Side-chain replacements in a minibinder against a RelE/ParE family toxin

The starting design was an 81-residue minibinder, modelled with its first and third helices against a type II toxin-antitoxin system RelE/ParE family toxin. All structures and binding effects described here were predicted by computation, and none was measured.

Target sequence: MKVIALPEVREYLMELIQILYKKEYFGFEENAQKYVEELIFDIKNNLPLKLNKPAPPYFDRYGKKMLYATFRKNKATQWYVFFNVYQKDGEMIFIIRYISNNHVTAQYL

Starting binder sequence: GPEPEDFGDDPAEAAFNIDWYTRDQYDKGADKKYVRSFAHRAVKYLQNQYKKLKKEGDEESAAWLEIALRGIQEVLEELSQ

Here is the predicted structure of the unmutated complex.
């Protein structure tokens, strides 16, 4: 099984380190980096094992007939990963097209 | 405890917090009658908010409420086991 993020999703995750660092007055950049690395590790290893659900039609703007899965990272944060599943040469491939958290209205974090 | 209305003024953010709170209370073993009662009140509140958002044309927030509603309804289904 392969889990692949689209370039724009990968770019967002790299920028997220800076966003989290800048929003956390008291943290060091390495703490933000560790958080994002742990999130990426969790998604890469566990997305194929998650129960998934059809994404609401609004999200078709990022990819048609997507599924989504939820990742809880701490007591106040859930991440939603939107993806399609393809099968090629007997291997399942998960293409991540969009990612957001439960603070999406609070600034795309 | 808190009421659904207490979870914020922005509909999508409040919906996420309500969904998170409901699942957290269930997972940590809070009183099942309380969790069921809160979840029912939360679904009713969010369904009303969903109707308002659709009337206002806020399709994005409505989609996020759809996701939250599914999460809360899953807790209700698990409670009926």
């Amino acid at each position: 099984m392969k889990v692949i993020a689209l370039p724009e999703v990968r770019e967002y995750l790299m920028e997220l380190i800076q966003i989290l660092y800048k929003k956390e007055y008291f943290g060091f950049e390495e703490n933000a980096q560790k958080y994002v690395e742990e999130l990426i590790f969790d998604i890469k290893n566990n997305l194929p094992l998650k129960l998934n659900k059809p994404a609401p039609p609004y999200f078709d703007r990022y990819g048609k007939k997507m599924l989504y899965a939820t990742f809880r990272k701490n007591k106040a944060t859930q991440w939603y990963v939107f993806f399609n599943v393809y099968q090629k040469d007997g291997e399942m491939i998960f293409i991540i097209r969009y990612i957001s958290n439960n603070h999406v209205t609070a600034q795309y974090l | 405890g808190p009421e659904p209305e207490d979870f914020g003024d922005d509909p999508a953010e409040a919906a996420f917090n309500i969904d998170w709170y409901t699942r957290d209370q269930y997972d940590k073993g809070a009183d099942k009658k309380y969790v069921r009662s809160f979840a029912h009140r939360a679904v009713k509140y969010l369904q009303n908010q969903y109707k308002k958002l659709k009337k206002e044309g806020d399709e994005e927030s409505a989609a996020w409420l759809e996701i939250a509603l599914r999460g809360i309804q899953e807790v209700l289904e698990e409670l009926s086991q």

On the binder's first helix, F16 and W20 lay against target strand residues, including Q78 and Y80, and the neighboring loops. On its third helix, W64 and I67 met an aromatic patch formed by target F59, Y80 and F82, while E60 reached target Y58 and E74 paired with target K53. Each variant was made from, and compared with, the best design so far, called the working design.

The first replacement was F to Y at position 16, where the phenylalanine had touched target Y80, N102 and V104. The variant ranked better and became the working design. The tyrosine hydrogen-bonded to the backbone of target A76 and Q78, which probably outweighed the loss of a backbone hydrogen bond from binder W20 to target R72.

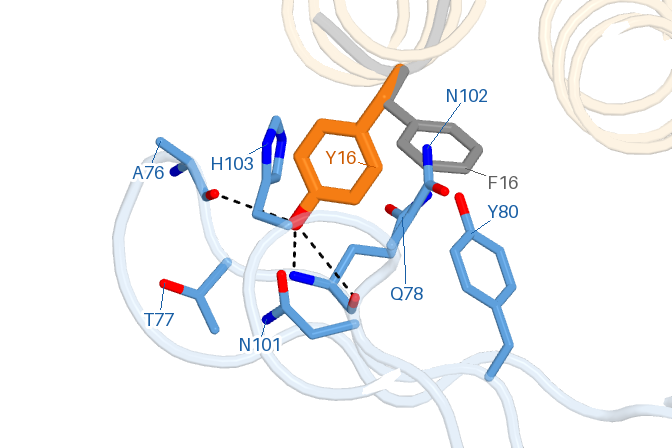
F to Y at position 16, with the old side chain gray, the new one orange, and target residues, including A76, Q78 and Y80, blue. These views use one predicted model apiece and draw its polar contacts as dashes; some don't hold up in repeat predictions, and the text doesn't count them.

Next came W to I at position 20, whose tryptophan had rested against target R72, K75, A76 and Q78. Predicted binding was greatly improved, and the replacement was kept. Isoleucine left target R72, reached T77 and retained the other contacts. A compact hydrophobic side chain may have fitted this loop more easily than a broad indole ring.

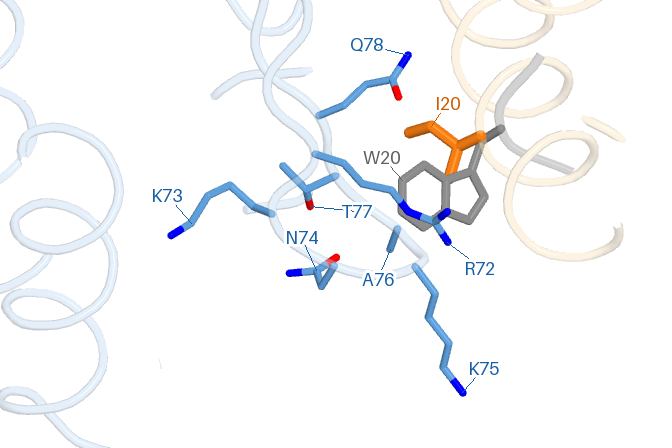
W to I at position 20, beside target R72 through Q78.

In the third helix, W to Y at position 64 altered a residue that contacted target F59, Y80, F82 and S100 and hydrogen-bonded to N102. This variant ranked far worse and was dropped. It could not be placed reliably on the target, so its contacts were unknown, but the smaller ring plausibly covered too little of the aromatic patch.

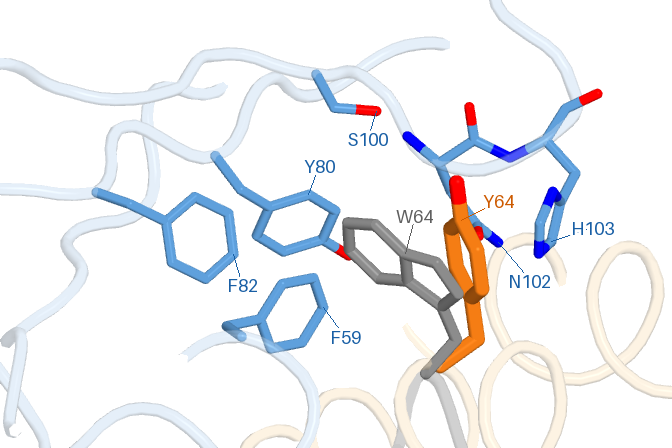
W to Y at position 64, overlaid on the earlier design's pose near target F59, Y80 and F82.

Another variant combined W to S at position 64, on that same patch, with E to L at position 66, where glutamate had touched target P56. Predicted binding was sharply reduced, and neither replacement was kept. No dependable bound arrangement emerged. Losing the large ring was the likelier cause, although the leucine's effect was not isolated.

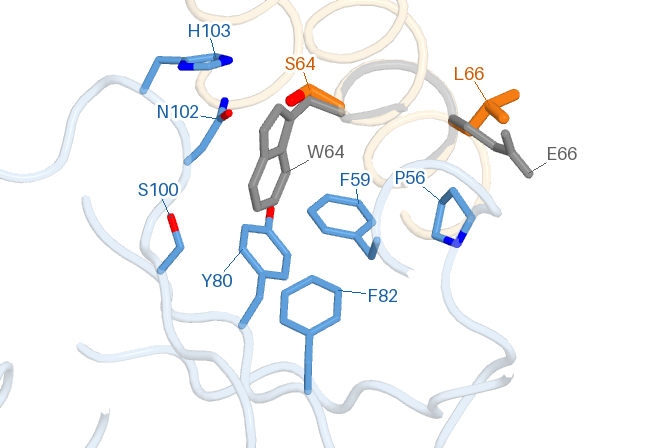
W to S at position 64 and E to L at position 66, overlaid on the earlier pose near target P56, F59 and F82.

The replacement E to D at position 74 shortened a side chain that lay against target K53 and formed a salt bridge with it. The ranking hardly moved, and glutamate stayed. Aspartate preserved the salt bridge, suggesting that either length could present the charge.

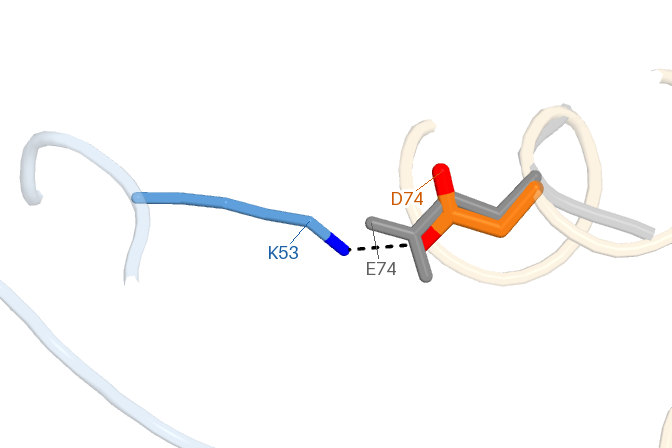
E to D at position 74, with target K53.

With E to N at position 60, a shorter, neutral amide replaced a glutamate that touched and hydrogen-bonded to target Y58. The variant ranked worse and was set aside. Asparagine made the same kinds of contact, so the contacts did not explain the decline.

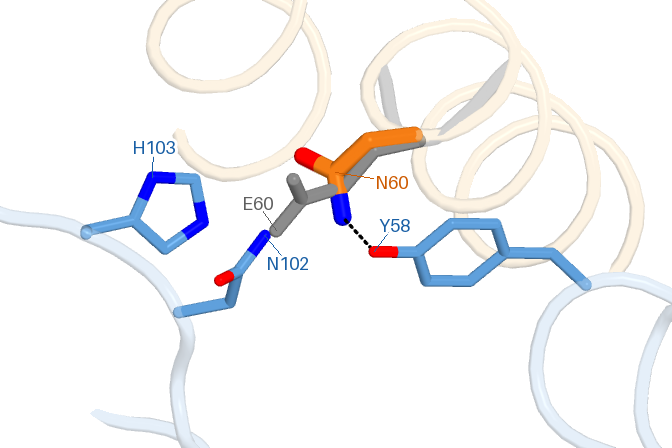
E to N at position 60, with target Y58, N102 and H103.

I to M at position 20 was then paired with R to S at position 70. The isoleucine had lain along target K75 through Q78, and the arginine had hydrogen-bonded to the backbone of target P54. Predicted binding was essentially unchanged, so the working design stood. Methionine added contact with target R72 and serine hydrogen-bonded to target K53, while binder D19 lost its hydrogen bond to target Q78. The replacements may each have been neutral, or may have cancelled.

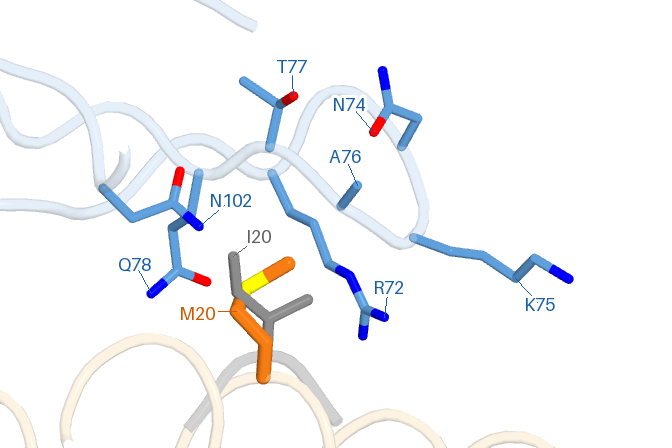
I to M at position 20, with target residues including R72, K75 and Q78.

E to F at position 60 put an aromatic ring in place of the glutamate bonded to target Y58. It ranked far worse and was discarded. Phenylalanine still touched Y58 but could not hydrogen-bond to it. Elsewhere, binder N17 and I20 gained contact with target N102, and binder D19 lost its bond to target Q78. The rigid ring may have shifted how the binder sat.

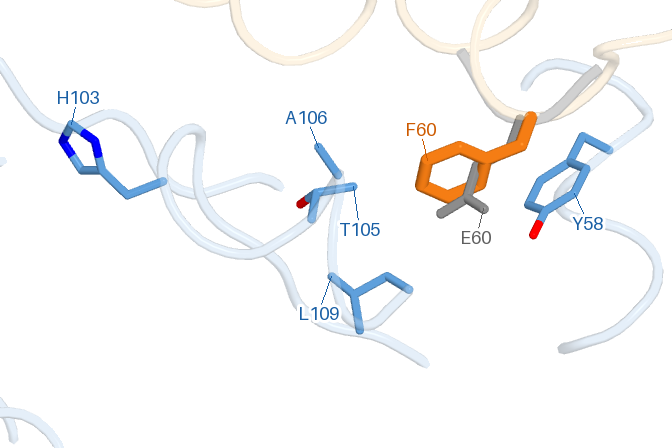
E to F at position 60, with target residues including Y58, H103 and T105.

W to N at position 64 exchanged the tryptophan on target F59, Y80 and F82 for an amide. A large reduction in predicted binding followed, and tryptophan stayed. The variant had no trustworthy placement, consistent with a small polar group being unable to cover a hydrophobic surface.

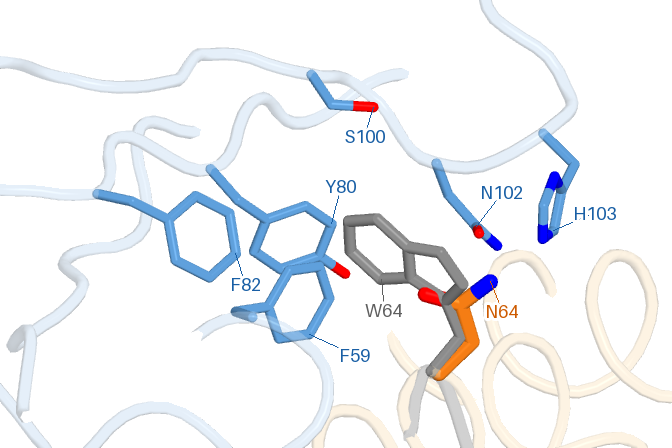
W to N at position 64, overlaid on the earlier pose near target F59, Y80 and F82.

Back in the first helix, Y to L at position 16 removed a tyrosine that bonded to the backbone of target Q78 and touched Y80, N101 and N102. This variant ranked better and became the working design. Leucine lay against target Y80 and N102. Binder E13 and N17 gained hydrogen bonds to target T105 and N102, respectively, and binder I20 traded target T77 for N102, while binder D19 lost its bond to target Q78. The smaller side chain perhaps let the helix settle toward the loop carrying N102, making the tyrosine's hydrogen bond dispensable.

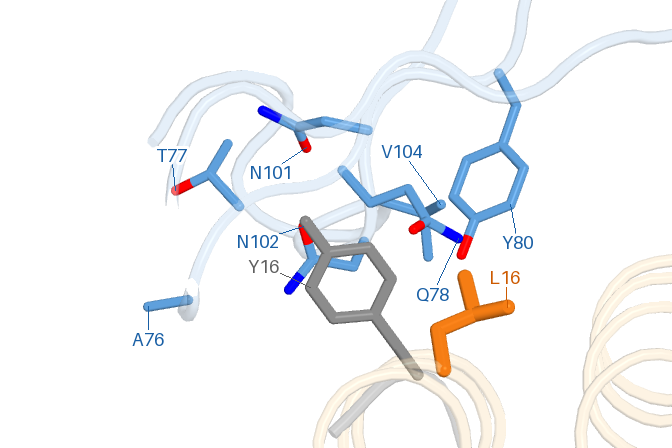
Y to L at position 16, with target residues including Q78, Y80 and N102.

On this new background, E to D at position 74 again shortened the salt-bridge partner of target K53. Predicted binding was about the same, and the replacement was not adopted. The bridge persisted, probably because the flexible lysine could accommodate either acid.

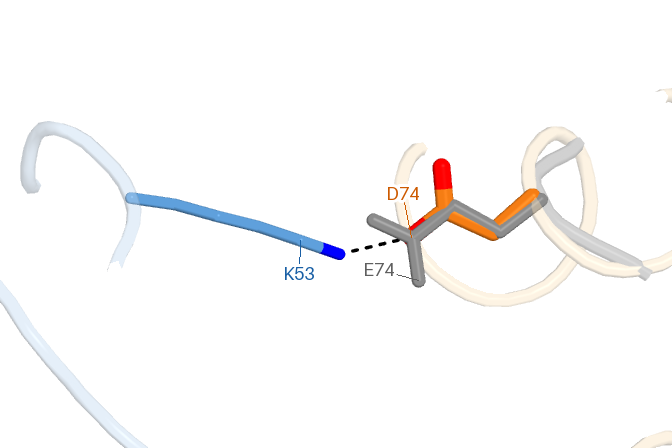
E to D at position 74, beside target K53.

W to Y at position 64 was also repeated, with the tryptophan now touching target F59, Y80, F82, S100 and V104. The variant ranked far worse and was dropped. Tyrosine retained target F59 and V104 and hydrogen-bonded to S100, but lost Y80 and F82, and binder E13 lost its bond to target T105. A new hydrogen bond apparently could not repay the missing aromatic contact.

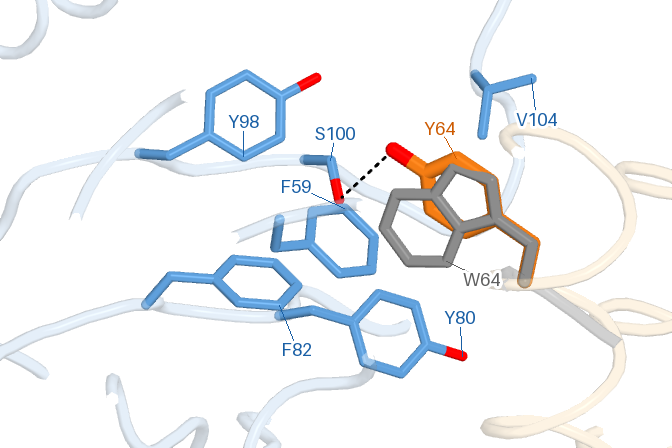
W to Y at position 64, with target residues including F59, Y80, F82 and S100.

D to M at position 19 came together with A to E at position 63. The aspartate had only grazed target Q78 and Y80, whereas the alanine sat against target P56, Y58 and F59. Predicted binding was greatly reduced, and both were left behind. The complex could not be modelled with confidence. Crowding a charge into the alanine's hydrophobic site was a plausible cause, but the methionine may have contributed.

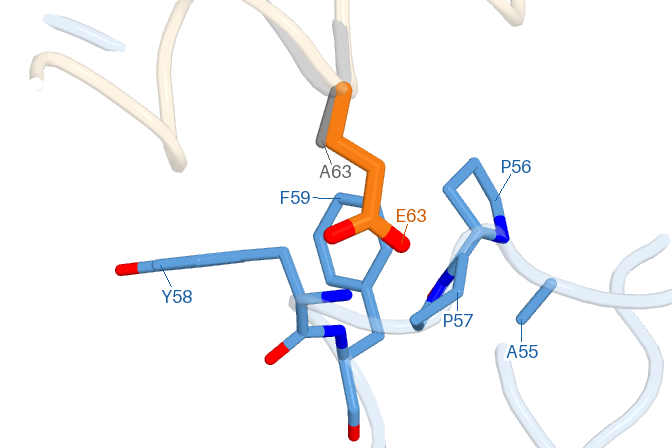
A to E at position 63, overlaid on the earlier pose near target P56, Y58 and F59.

E to M at position 60 was combined with R to S at position 70, changing the residues that hydrogen-bonded to target Y58 and the P54 backbone. The pair ranked better and was carried forward. Methionine lay against target Y58, serine hydrogen-bonded to target K53, and binder E74 added close contact with that lysine. A flexible nonpolar chain may have suited Y58 better than asparagine or phenylalanine had, although neither replacement was tested alone.

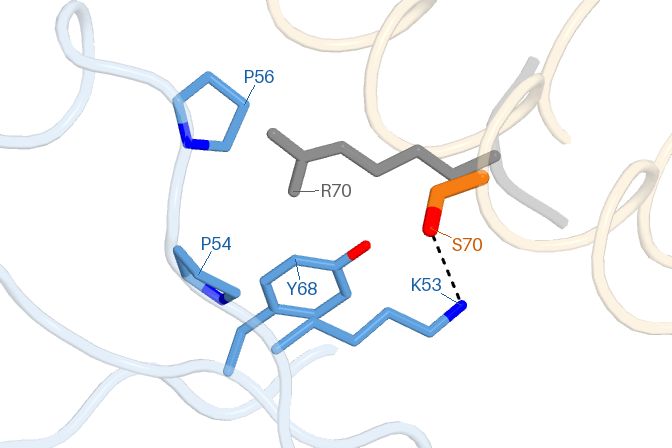
R to S at position 70, with target K53, P54, P56 and Y68.

L to E at position 16 introduced a charge where leucine had touched target Y80 and N102. The result ranked far worse, so leucine remained. Glutamate hydrogen-bonded to target Y80 and H103, but binder D10 and E13 lost their contacts with target T105, and binder N17 lost its bond to target N102. The cost of partly burying a charge, along with those losses, probably exceeded any gain.

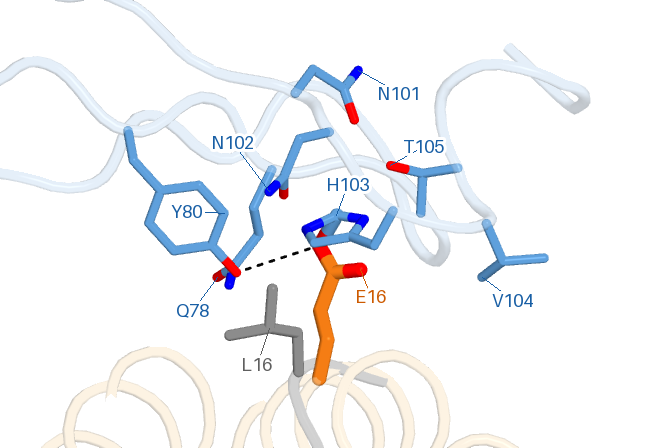
L to E at position 16, with target residues including Y80, N102, H103 and T105.

E to S at position 66 trimmed the side chain resting on target P56. Predicted binding showed no real change, and glutamate was retained. Serine scarcely reached the proline, suggesting that this contact contributed little.

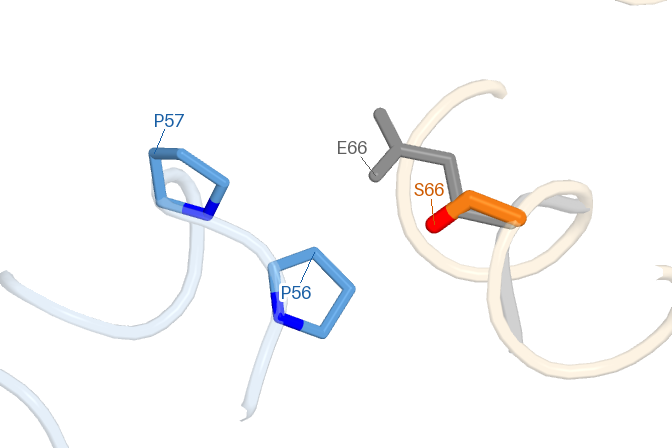
E to S at position 66, with target P56 and P57.

The best design overall ranked far better than the start. It carried F to L at position 16, W to I at position 20, E to M at position 60 and R to S at position 70.

Final binder sequence: GPEPEDFGDDPAEAALNIDIYTRDQYDKGADKKYVRSFAHRAVKYLQNQYKKLKKEGDEMSAAWLEIALSGIQEVLEELSQ

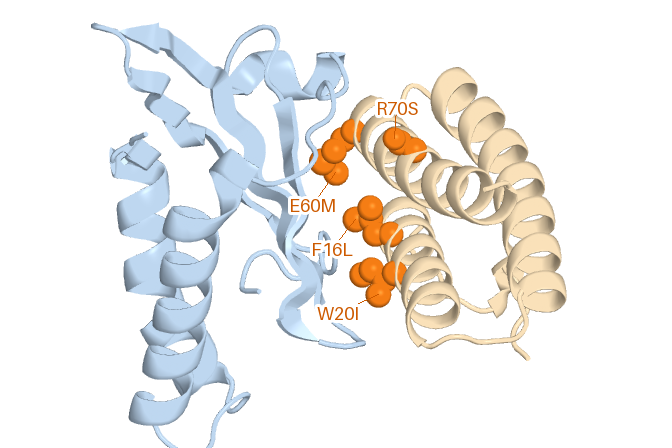
The final complex, with the target pale blue, the binder pale orange, and side chains that differ from the start as orange spheres.

Against this target, the predictions favored a binder with tryptophan at position 64, covering target F59, Y80 and F82 alongside binder I67, which was never varied. On the first helix they favored medium-sized hydrophobic side chains, leucine at 16 and isoleucine at 20, with binder E13 and N17 supplying hydrogen bonds nearby. Methionine at 60 and serine at 70 were favored as a pair. Either acid served at 74 opposite target K53, and position 66 tolerated serine. The predictions argued against smaller or more polar residues at 64, glutamate at 16, tryptophan at 20, and asparagine or phenylalanine at 60. Less certainly, since it was changed only together with position 19, they favored keeping position 63 small and uncharged.